# Refining a nanobody against a Rieske domain protein

The target, a Rieske domain-containing protein from Pseudomonadota: MMKVGEMSELSAEKPLRVSLGSEKILIFLVNGAPVATAARCPHAHGPLHQGELCGTVLTCPWHGWSFDLVTGECEEDPDLLLQRYDVKVDGNDILVSQVPA

The starting nanobody: EVQLVESGGGLVQPGGSLRLSCAASGSISSDTDMAWYRQAPGKGRELVAGISSIGIIIYADSVKGRFTISRDNAKNTLYLQMNSLRPEDTAVYYCAFFVWDDVTNDILDYWGQGTLVTVSS

Predicted structure:
Amino acid sequence: MMKVGEMSELSAEKPLRVSLGSEKILIFLVNGAPVATAARCPHAHGPLHQGELCGTVLTCPWHGWSFDLVTGECEEDPDLLLQRYDVKVDGNDILVSQVPA
Amino acid sequence: EVQLVESGGGLVQPGGSLRLSCAASGSISSDTDMAWYRQAPGKGRELVAGISSIGIIIYADSVKGRFTISRDNAKNTLYLQMNSLRPEDTAVYYCAFFVWDDVTNDILDYWGQGTLVTVSS
Repeated sequence: MMKVGEMSELSAEKPLRVSLGSEKILIFLVNGAPVATAARCPHAHGPLHQGELCGTVLTCPWHGWSFDLVTGECEEDPDLLLQRYDVKVDGNDILVSQVPA
Repeated sequence: EVQLVESGGGLVQPGGSLRLSCAASGSISSDTDMAWYRQAPGKGRELVAGISSIGIIIYADSVKGRFTISRDNAKNTLYLQMNSLRPEDTAVYYCAFFVWDDVTNDILDYWGQGTLVTVSS
């Protein structure tokens, strides 16, 4: 696992935009816990950092497709998954696996 | 630093056409998403059309078949051709560039100041 940020940087209002090796990922605060996702929507490549998070559901701003951040499942297409990464918190450190979940 | 300047807004009758332009200053990486958003009075900002860095084009359902997004990479300019305009299209239109910087691994958001489009009934 790789340190990508700190819990003190994370807010409910905006995701952290961080790198995981050569990949750009987002860290959302979901019910007090960090959740790591790909930064681009798998539907149309849209910028997920511009999306709206309501509870556990992230809505992409481009076509408005919704993804449950806990499961990765797309509401509009059951075969489409949002890429997620395993996350661990060690003190104030946010650690993310480079192997997709 | 990138600055975006919109132009081409104005007053038009229903059924008319307008062409919006958004010119970017400075050099922009090829890994840039470009989009038009709009905000009507009393409403939130919504996506109208976008071109991803890899050339995927999307439109909001409300504008499909009437609006055409295009770009000129040599001029760093984004366009929106708006045909068959309706009163519901009245809004301030904003261009946005989302630059995916591989050196810093930042995603950098640039927004224009907006250009008003009024479609009179």

The site spans target strands bearing R17, S19 and K24, loops bearing R40, H45, P47, W62 and H63, and a helical stretch with H49 and Q50. It offers positive charges, hydrogen-bonding groups and rings to pack against.

Every structure and binding outcome here is predicted by computer, not measured. Each candidate is built from and compared with the reference, the best design so far. Numbering is sequential along each chain, and residues belong to the binder unless marked as the target's.

## D to G at position 33, S to V at position 53

Problem: Do these substitutions reduce affinity for the target?

Solution: Yes, predicted affinity falls, and the starting design remains the reference. There, D33 in CDR1 forms a salt bridge with target R40 and rests against target W62, while S53 in CDR2 hydrogen-bonds to target R40. The candidate cannot be placed reliably, perhaps because neither new side chain can accept the arginine's hydrogen bonds.

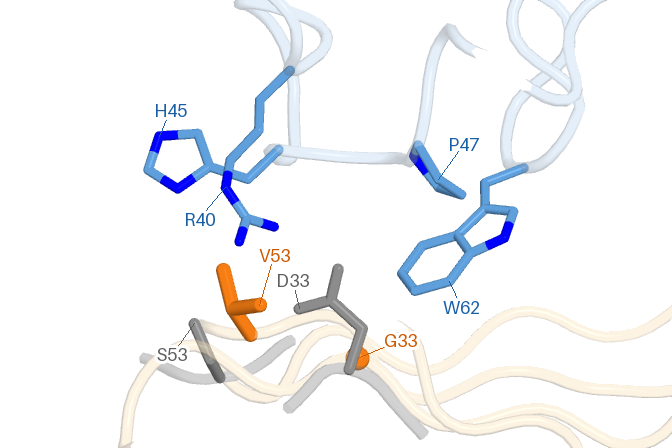
D to G at position 33 and S to V at position 53 near target R40 and W62, with old side chains gray, new ones orange and target residues blue. The close-ups each come from a single predicted structure, whose polar contacts are dashed; the text counts only contacts that most of the models share.

## I to N at position 107, L to F at position 108

Problem: Before this pair goes on the order sheet, does it hurt binding?

Solution: No, it helps predicted binding greatly, and both substitutions enter the reference. In CDR3, I107 offers a backbone hydrogen bond to target R17; N107 lies against that arginine and hydrogen-bonds to target S19. F108 makes a backbone bond to target R17, where L108 has no lasting contact.

V99 also gains a backbone bond to target R17, and D31 a salt bridge with target K24, although W100 leaves target R40 and P47. The loop seems to settle better along the target's strand, but neither substitution can be credited alone.

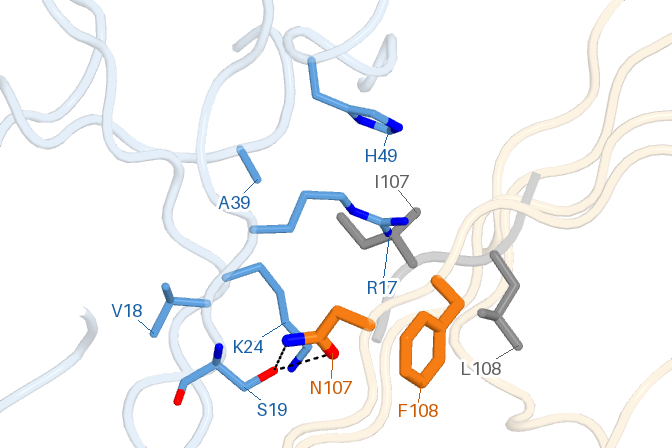
I to N at position 107 and L to F at position 108 near target R17 and S19.

## F to M at position 98, D to E at position 102

Problem: Could these CDR3 substitutions give a tighter hold?

Solution: No, the modelled hold is looser, so the reference stays. M98 keeps the phenylalanine's packing against target P47, H49 and Q50. D102 only grazes the target around G21, whereas the longer E102 rests on that glycine. Framework Y37 gains a hydrogen bond to target Q50, and I56 loses target A44. These shifts do not clearly explain the decline.

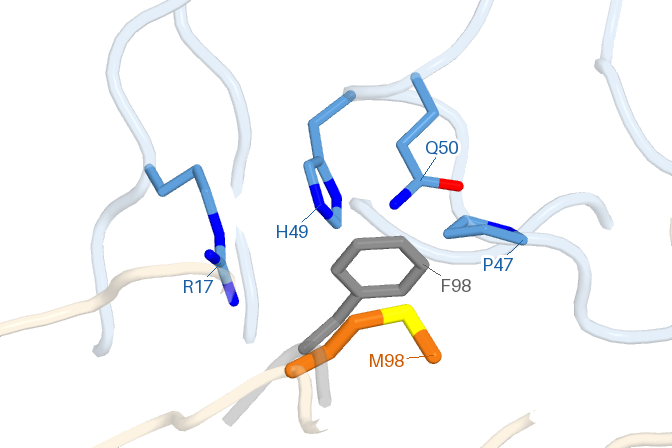
F to M at position 98 near target P47, H49 and Q50.

## S to I at position 52, F to M at position 98

Problem: Can this pair be regarded as beneficial for engaging the target?

Solution: Yes, it is predicted to be beneficial, and both substitutions carry forward. In CDR2, the larger, hydrophobic I52 keeps the serine's contacts with target H45 and W62 and also reaches target R40. M98 retains target P47 and H49 but leaves target Q50. Y37 now hydrogen-bonds to target Q50 and W62, while D31 loses its salt bridge with target R40.

Since M98 also appears in the previous, poorer candidate, fuller packing by I52 is a plausible, though unisolated, cause.

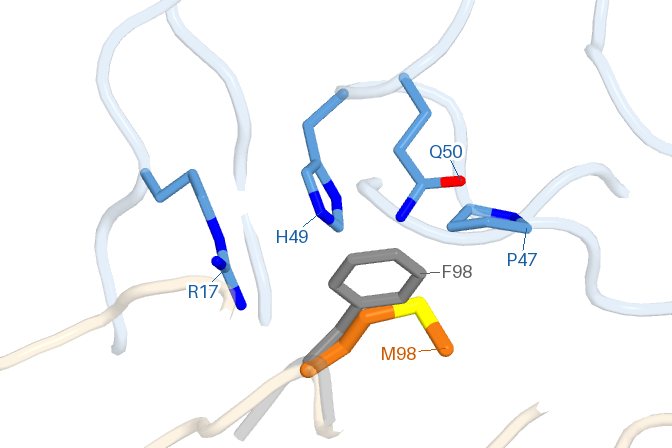
F to M at position 98 beside target P47, H49 and Q50.

## V to Q at position 99, W to L at position 100

Problem: Would this candidate be preferred over the reference?

Solution: No, the reference is predicted to bind far better. Its V99 backbone bonds to target R17, and its W100 spreads across target R17, V18, K24 and A39. The candidate has no dependable placement. Leucine probably cannot cover what tryptophan's broad ring does, though Q99 may also disturb CDR3.

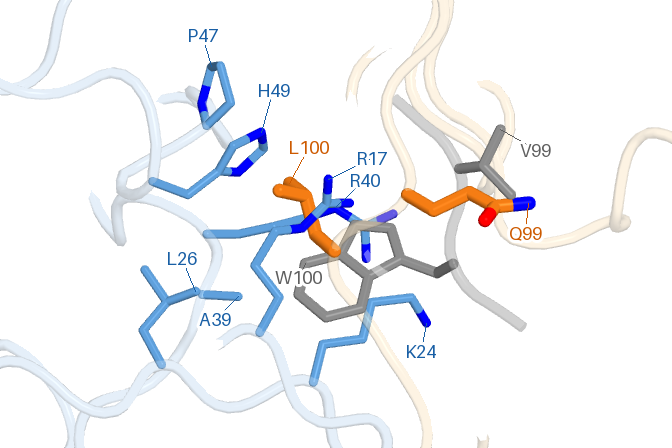
W to L at position 100 and V to Q at position 99, laid onto the reference's pose near target R17, K24 and A39.

## D to N at position 31, I to M at position 58

Problem: What is the effect on binding?

Solution: Negative, the prediction says, and neither is kept. D31 forms a salt bridge with target K24, which neutral N31 hardly reaches. In CDR2, M58 keeps the isoleucine's contact with target W62 and adds target A44. The lost charge pair may outweigh the added packing.

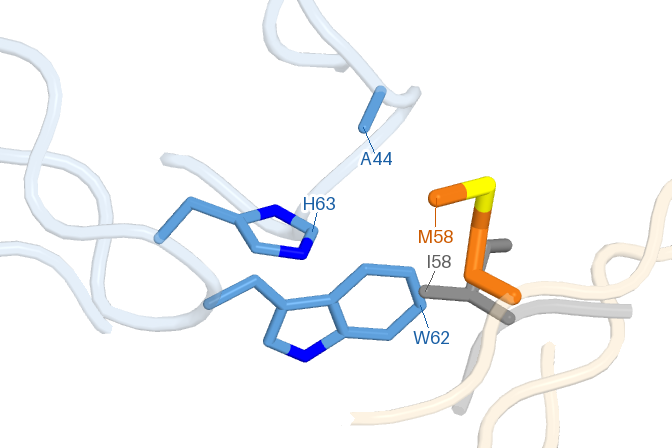
I to M at position 58 near target A44 and W62.

## D to L at position 101, N to D at position 107

Problem: Do these CDR3 substitutions reduce affinity?

Solution: Yes, predicted affinity drops sharply. In the reference, D101 merely brushes target S19, while N107 hydrogen-bonds to target S19 and the backbone of target R17. No convincing complex emerges for the candidate. Aspartate lacks asparagine's hydrogen-bond donor, which may matter against a backbone, but L101 could also be responsible.

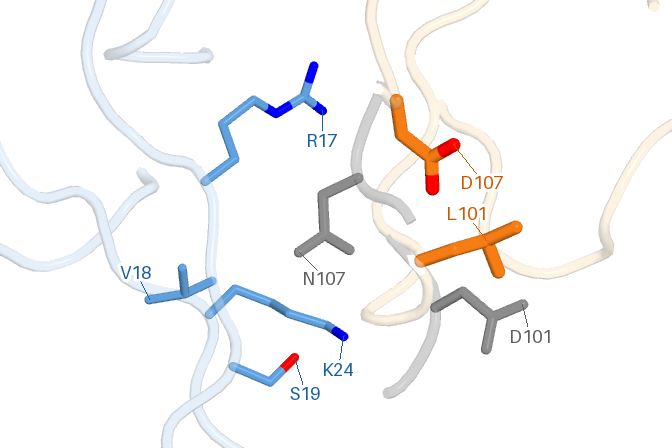
N to D at position 107 and D to L at position 101 near target R17 and S19.

## D to W at position 33, I to T at position 56

Problem: Before ordering this pair, should we expect it to hurt binding?

Solution: Yes, predicted binding suffers badly, and the candidate's position is uncertain. Tryptophan cannot reproduce the salt bridge from D33 to target R40. In CDR2, threonine offers less hydrophobic surface than I56, which leans on target H45. Either loss could contribute.

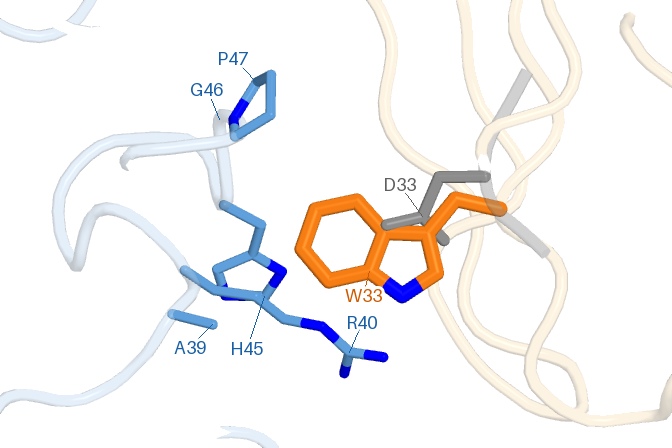
D to W at position 33 near target R40 and H45.

## I to S at position 52, W to Y at position 100

Problem: Could this pair tighten the hold on the target?

Solution: No, the modelled hold is much looser. S52 keeps target H45 but gives up the isoleucine's contacts with target R40 and W62. Y100 keeps target K24 and gains target R40, but loses the tryptophan's target R17, V18 and A39. V99 also loses its backbone bond to target R17. Both smaller side chains appear to fill the interface less well.

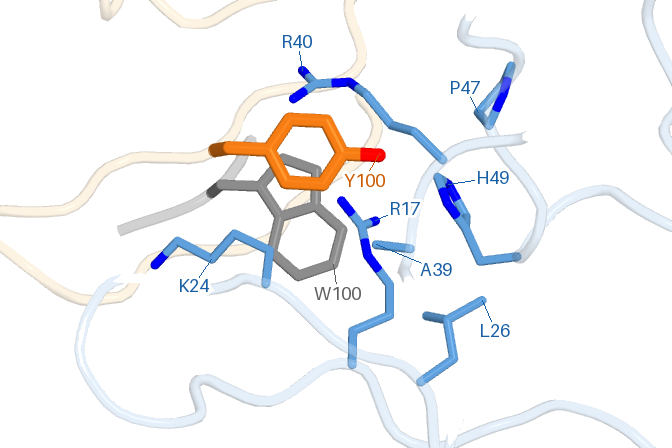
W to Y at position 100 near target R17, K24, A39 and R40.

## D to Y at position 33, M to L at position 98

Problem: Are these substitutions beneficial for engaging the target?

Solution: No, they are predicted to be highly detrimental, with no reliable binding arrangement. Tyrosine removes the charge that pairs D33 with target R40, as glycine and tryptophan do, suggesting a shared cause. Branched leucine may also fit target P47 and H49 less well than M98.

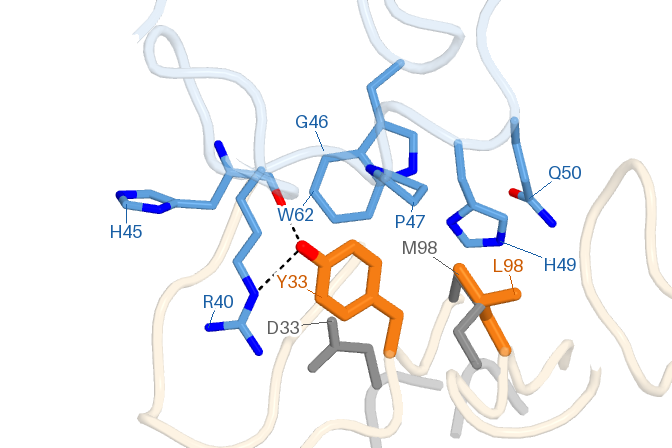
D to Y at position 33 and M to L at position 98 near target R40, P47 and H49.

## I to V at position 52, D to Q at position 109

Problem: Would this candidate be chosen over the reference?

Solution: No, the reference is expected to bind far better. Its D109, in CDR3, forms a salt bridge with target R17 and hydrogen-bonds to target H49 and Q50. Glutamine removes that charge, while valine shortens the side chain touching target R40, H45 and W62. The candidate has no trustworthy pose to show which matters more.

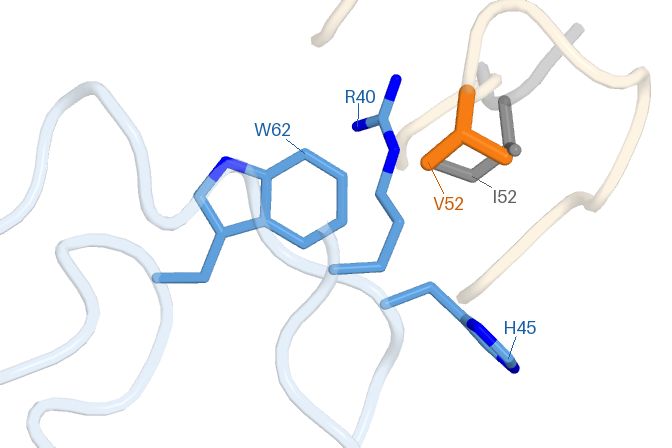
I to V at position 52 near target R40, H45 and W62.

## I to Y at position 52, D to S at position 109

Problem: In brief, what is the effect on binding?

Solution: Strongly negative, by prediction, with the binding geometry unresolved. Tyrosine may crowd the space I52 occupies among target R40, H45 and W62. Short, neutral serine cannot replace the salt bridge from D109 to target R17.

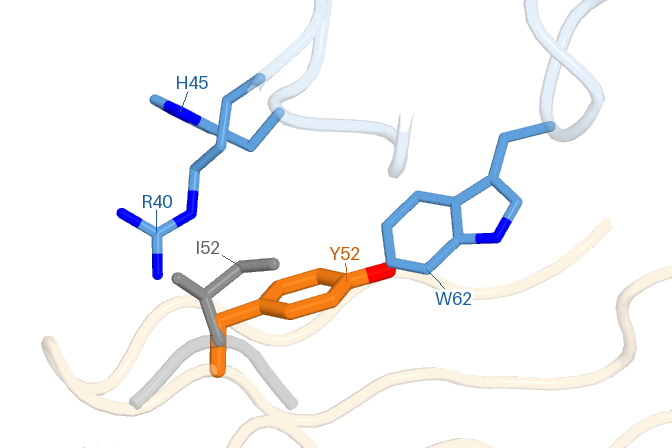
I to Y at position 52, laid onto the reference's pose near target R40, H45 and W62.

## I to V at position 58, Y to F at position 59

Problem: Do these substitutions reduce affinity?

Solution: No, they raise predicted affinity, and both join the reference. V58 preserves the isoleucine's packing against target W62. Y59 has no persistent target contact, whereas F59 makes a backbone hydrogen bond to target H63. Because that bond uses the main chain, the pair may help by letting this end of CDR2 sit closer.

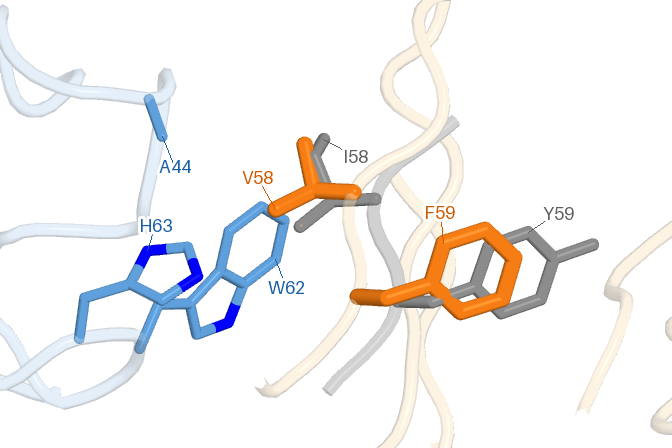
I to V at position 58 and Y to F at position 59 near target W62 and H63.

## S to H at position 53, D to N at position 109

Problem: Before this candidate is ordered, is it expected to bind less well?

Solution: Yes, predicted binding suffers greatly, and no credible pose is found. Asparagine resembles D109 in shape but lacks its charge for target R17, so shape alone may not suffice. However, bulky histidine could also disrupt the hydrogen bond from S53 to target R40.

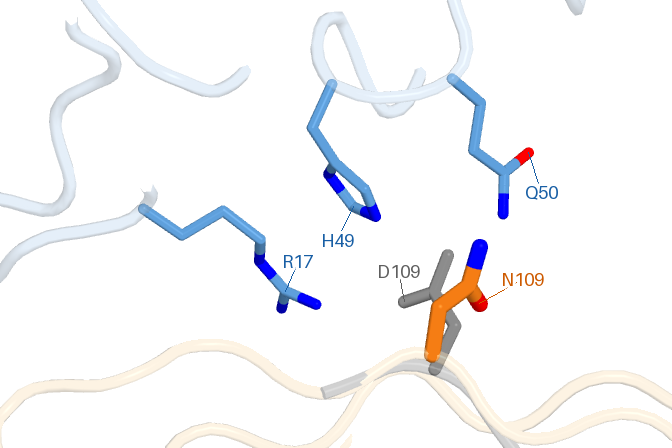
D to N at position 109, laid onto the reference's pose near target R17, H49 and Q50.

## N to Y at position 107, D to Q at position 109

Problem: Could these substitutions give a firmer hold?

Solution: No, the computed hold is far looser, and the candidate cannot be positioned with confidence. Both alter partners of target R17: a large ring replaces the amide bonded to its backbone, and a neutral side chain replaces its salt-bridge partner. Together they probably unseat CDR3.

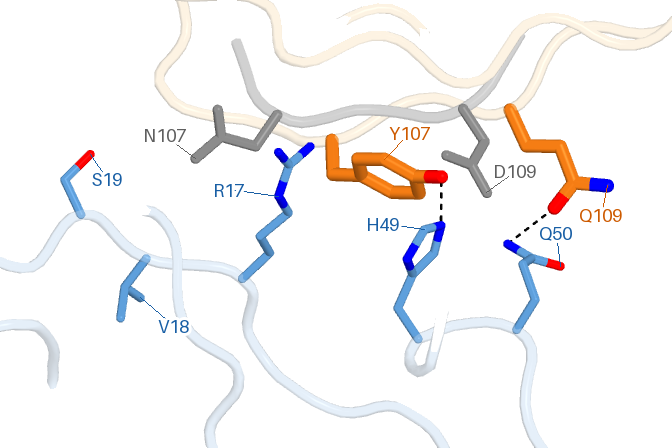
N to Y at position 107 and D to Q at position 109 near target R17, H49 and Q50.

## N to I at position 107, F to D at position 108

Problem: Can this pair be considered beneficial?

Solution: No, it is predicted to be very detrimental. N107 bonds to the backbone of target R17; I107 also bonds to that residue, through its own backbone, and packs against target R17 and H49. F108 only skims target R17, and D108 makes no stable contact.

D106 gains a salt bridge with target R17, but V99 loses its bond there, S53 loses target R40 and W100 loses target A39. The harm may come from a shift across the whole interface.

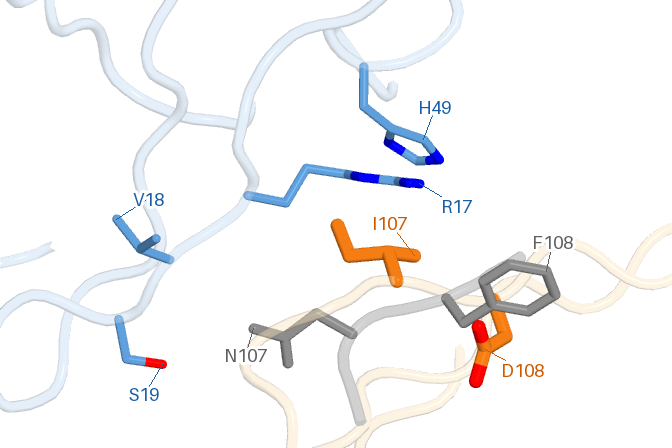
N to I at position 107 and F to D at position 108 near target R17 and H49.

## D to N at position 102, D to H at position 109

Problem: Would this candidate be favored over the reference?

Solution: No, the reference binds far better in the prediction, and the candidate's placement is unreliable. D102 scarcely touches target S19 and G21, so the likelier cause is position 109, where histidine removes the negative charge beside target R17, H49 and Q50.

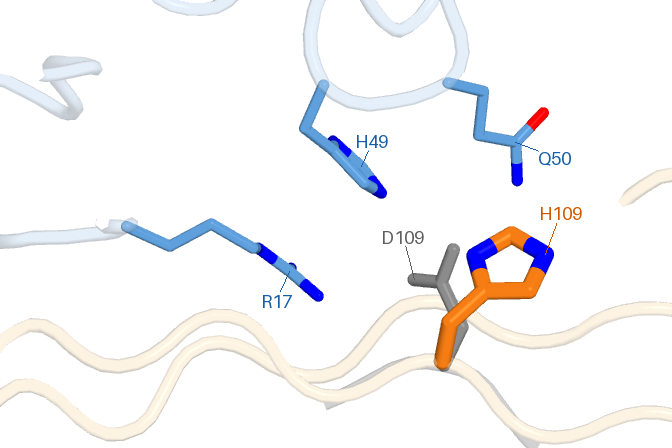
D to H at position 109, laid onto the reference's pose near target R17, H49 and Q50.

## The best design and what the target asks for

The best design overall: EVQLVESGGGLVQPGGSLRLSCAASGSISSDTDMAWYRQAPGKGRELVAGIISIGIIVFADSVKGRFTISRDNAKNTLYLQMNSLRPEDTAVYYCAFMVWDDVTNDNFDYWGQGTLVTVSS

It carries I52, V58, F59, M98, N107 and F108. It is predicted to bind far better than the start, with a confidently modelled interface.

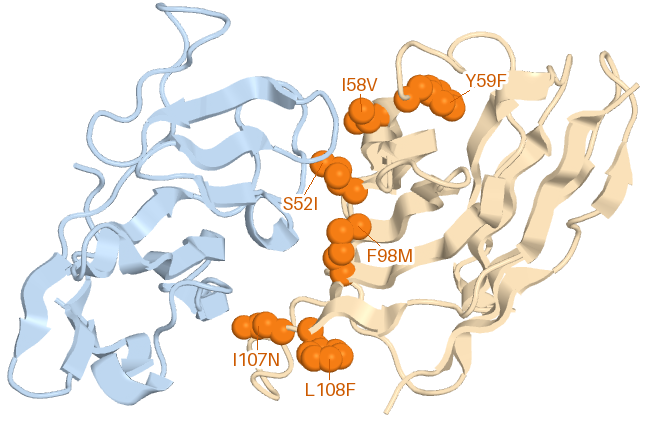
The final complex, with the target pale blue, the binder pale orange and side chains that differ from the start as orange spheres.

The predictions favor acidic side chains facing the target's positive charges: D109 at target R17, D33 at target R40 and D31 at target K24. They also favor a broad tryptophan at 100, a medium-sized hydrophobic residue such as isoleucine at 52, a small hydrogen-bonding serine at 53 and asparagine at 107. Hydrophobic I56, V58 and M98 cover target H45, W62 and P47 respectively, while the backbones of V99 and F59 bond to target R17 and H63.

Substitutions always come in pairs here, so each preference is an inference. The most consistent warning is against removing the charge at 109 or 33. The predictions also discourage shrinking W100, departing from isoleucine's size at 52 and replacing the amide at 107.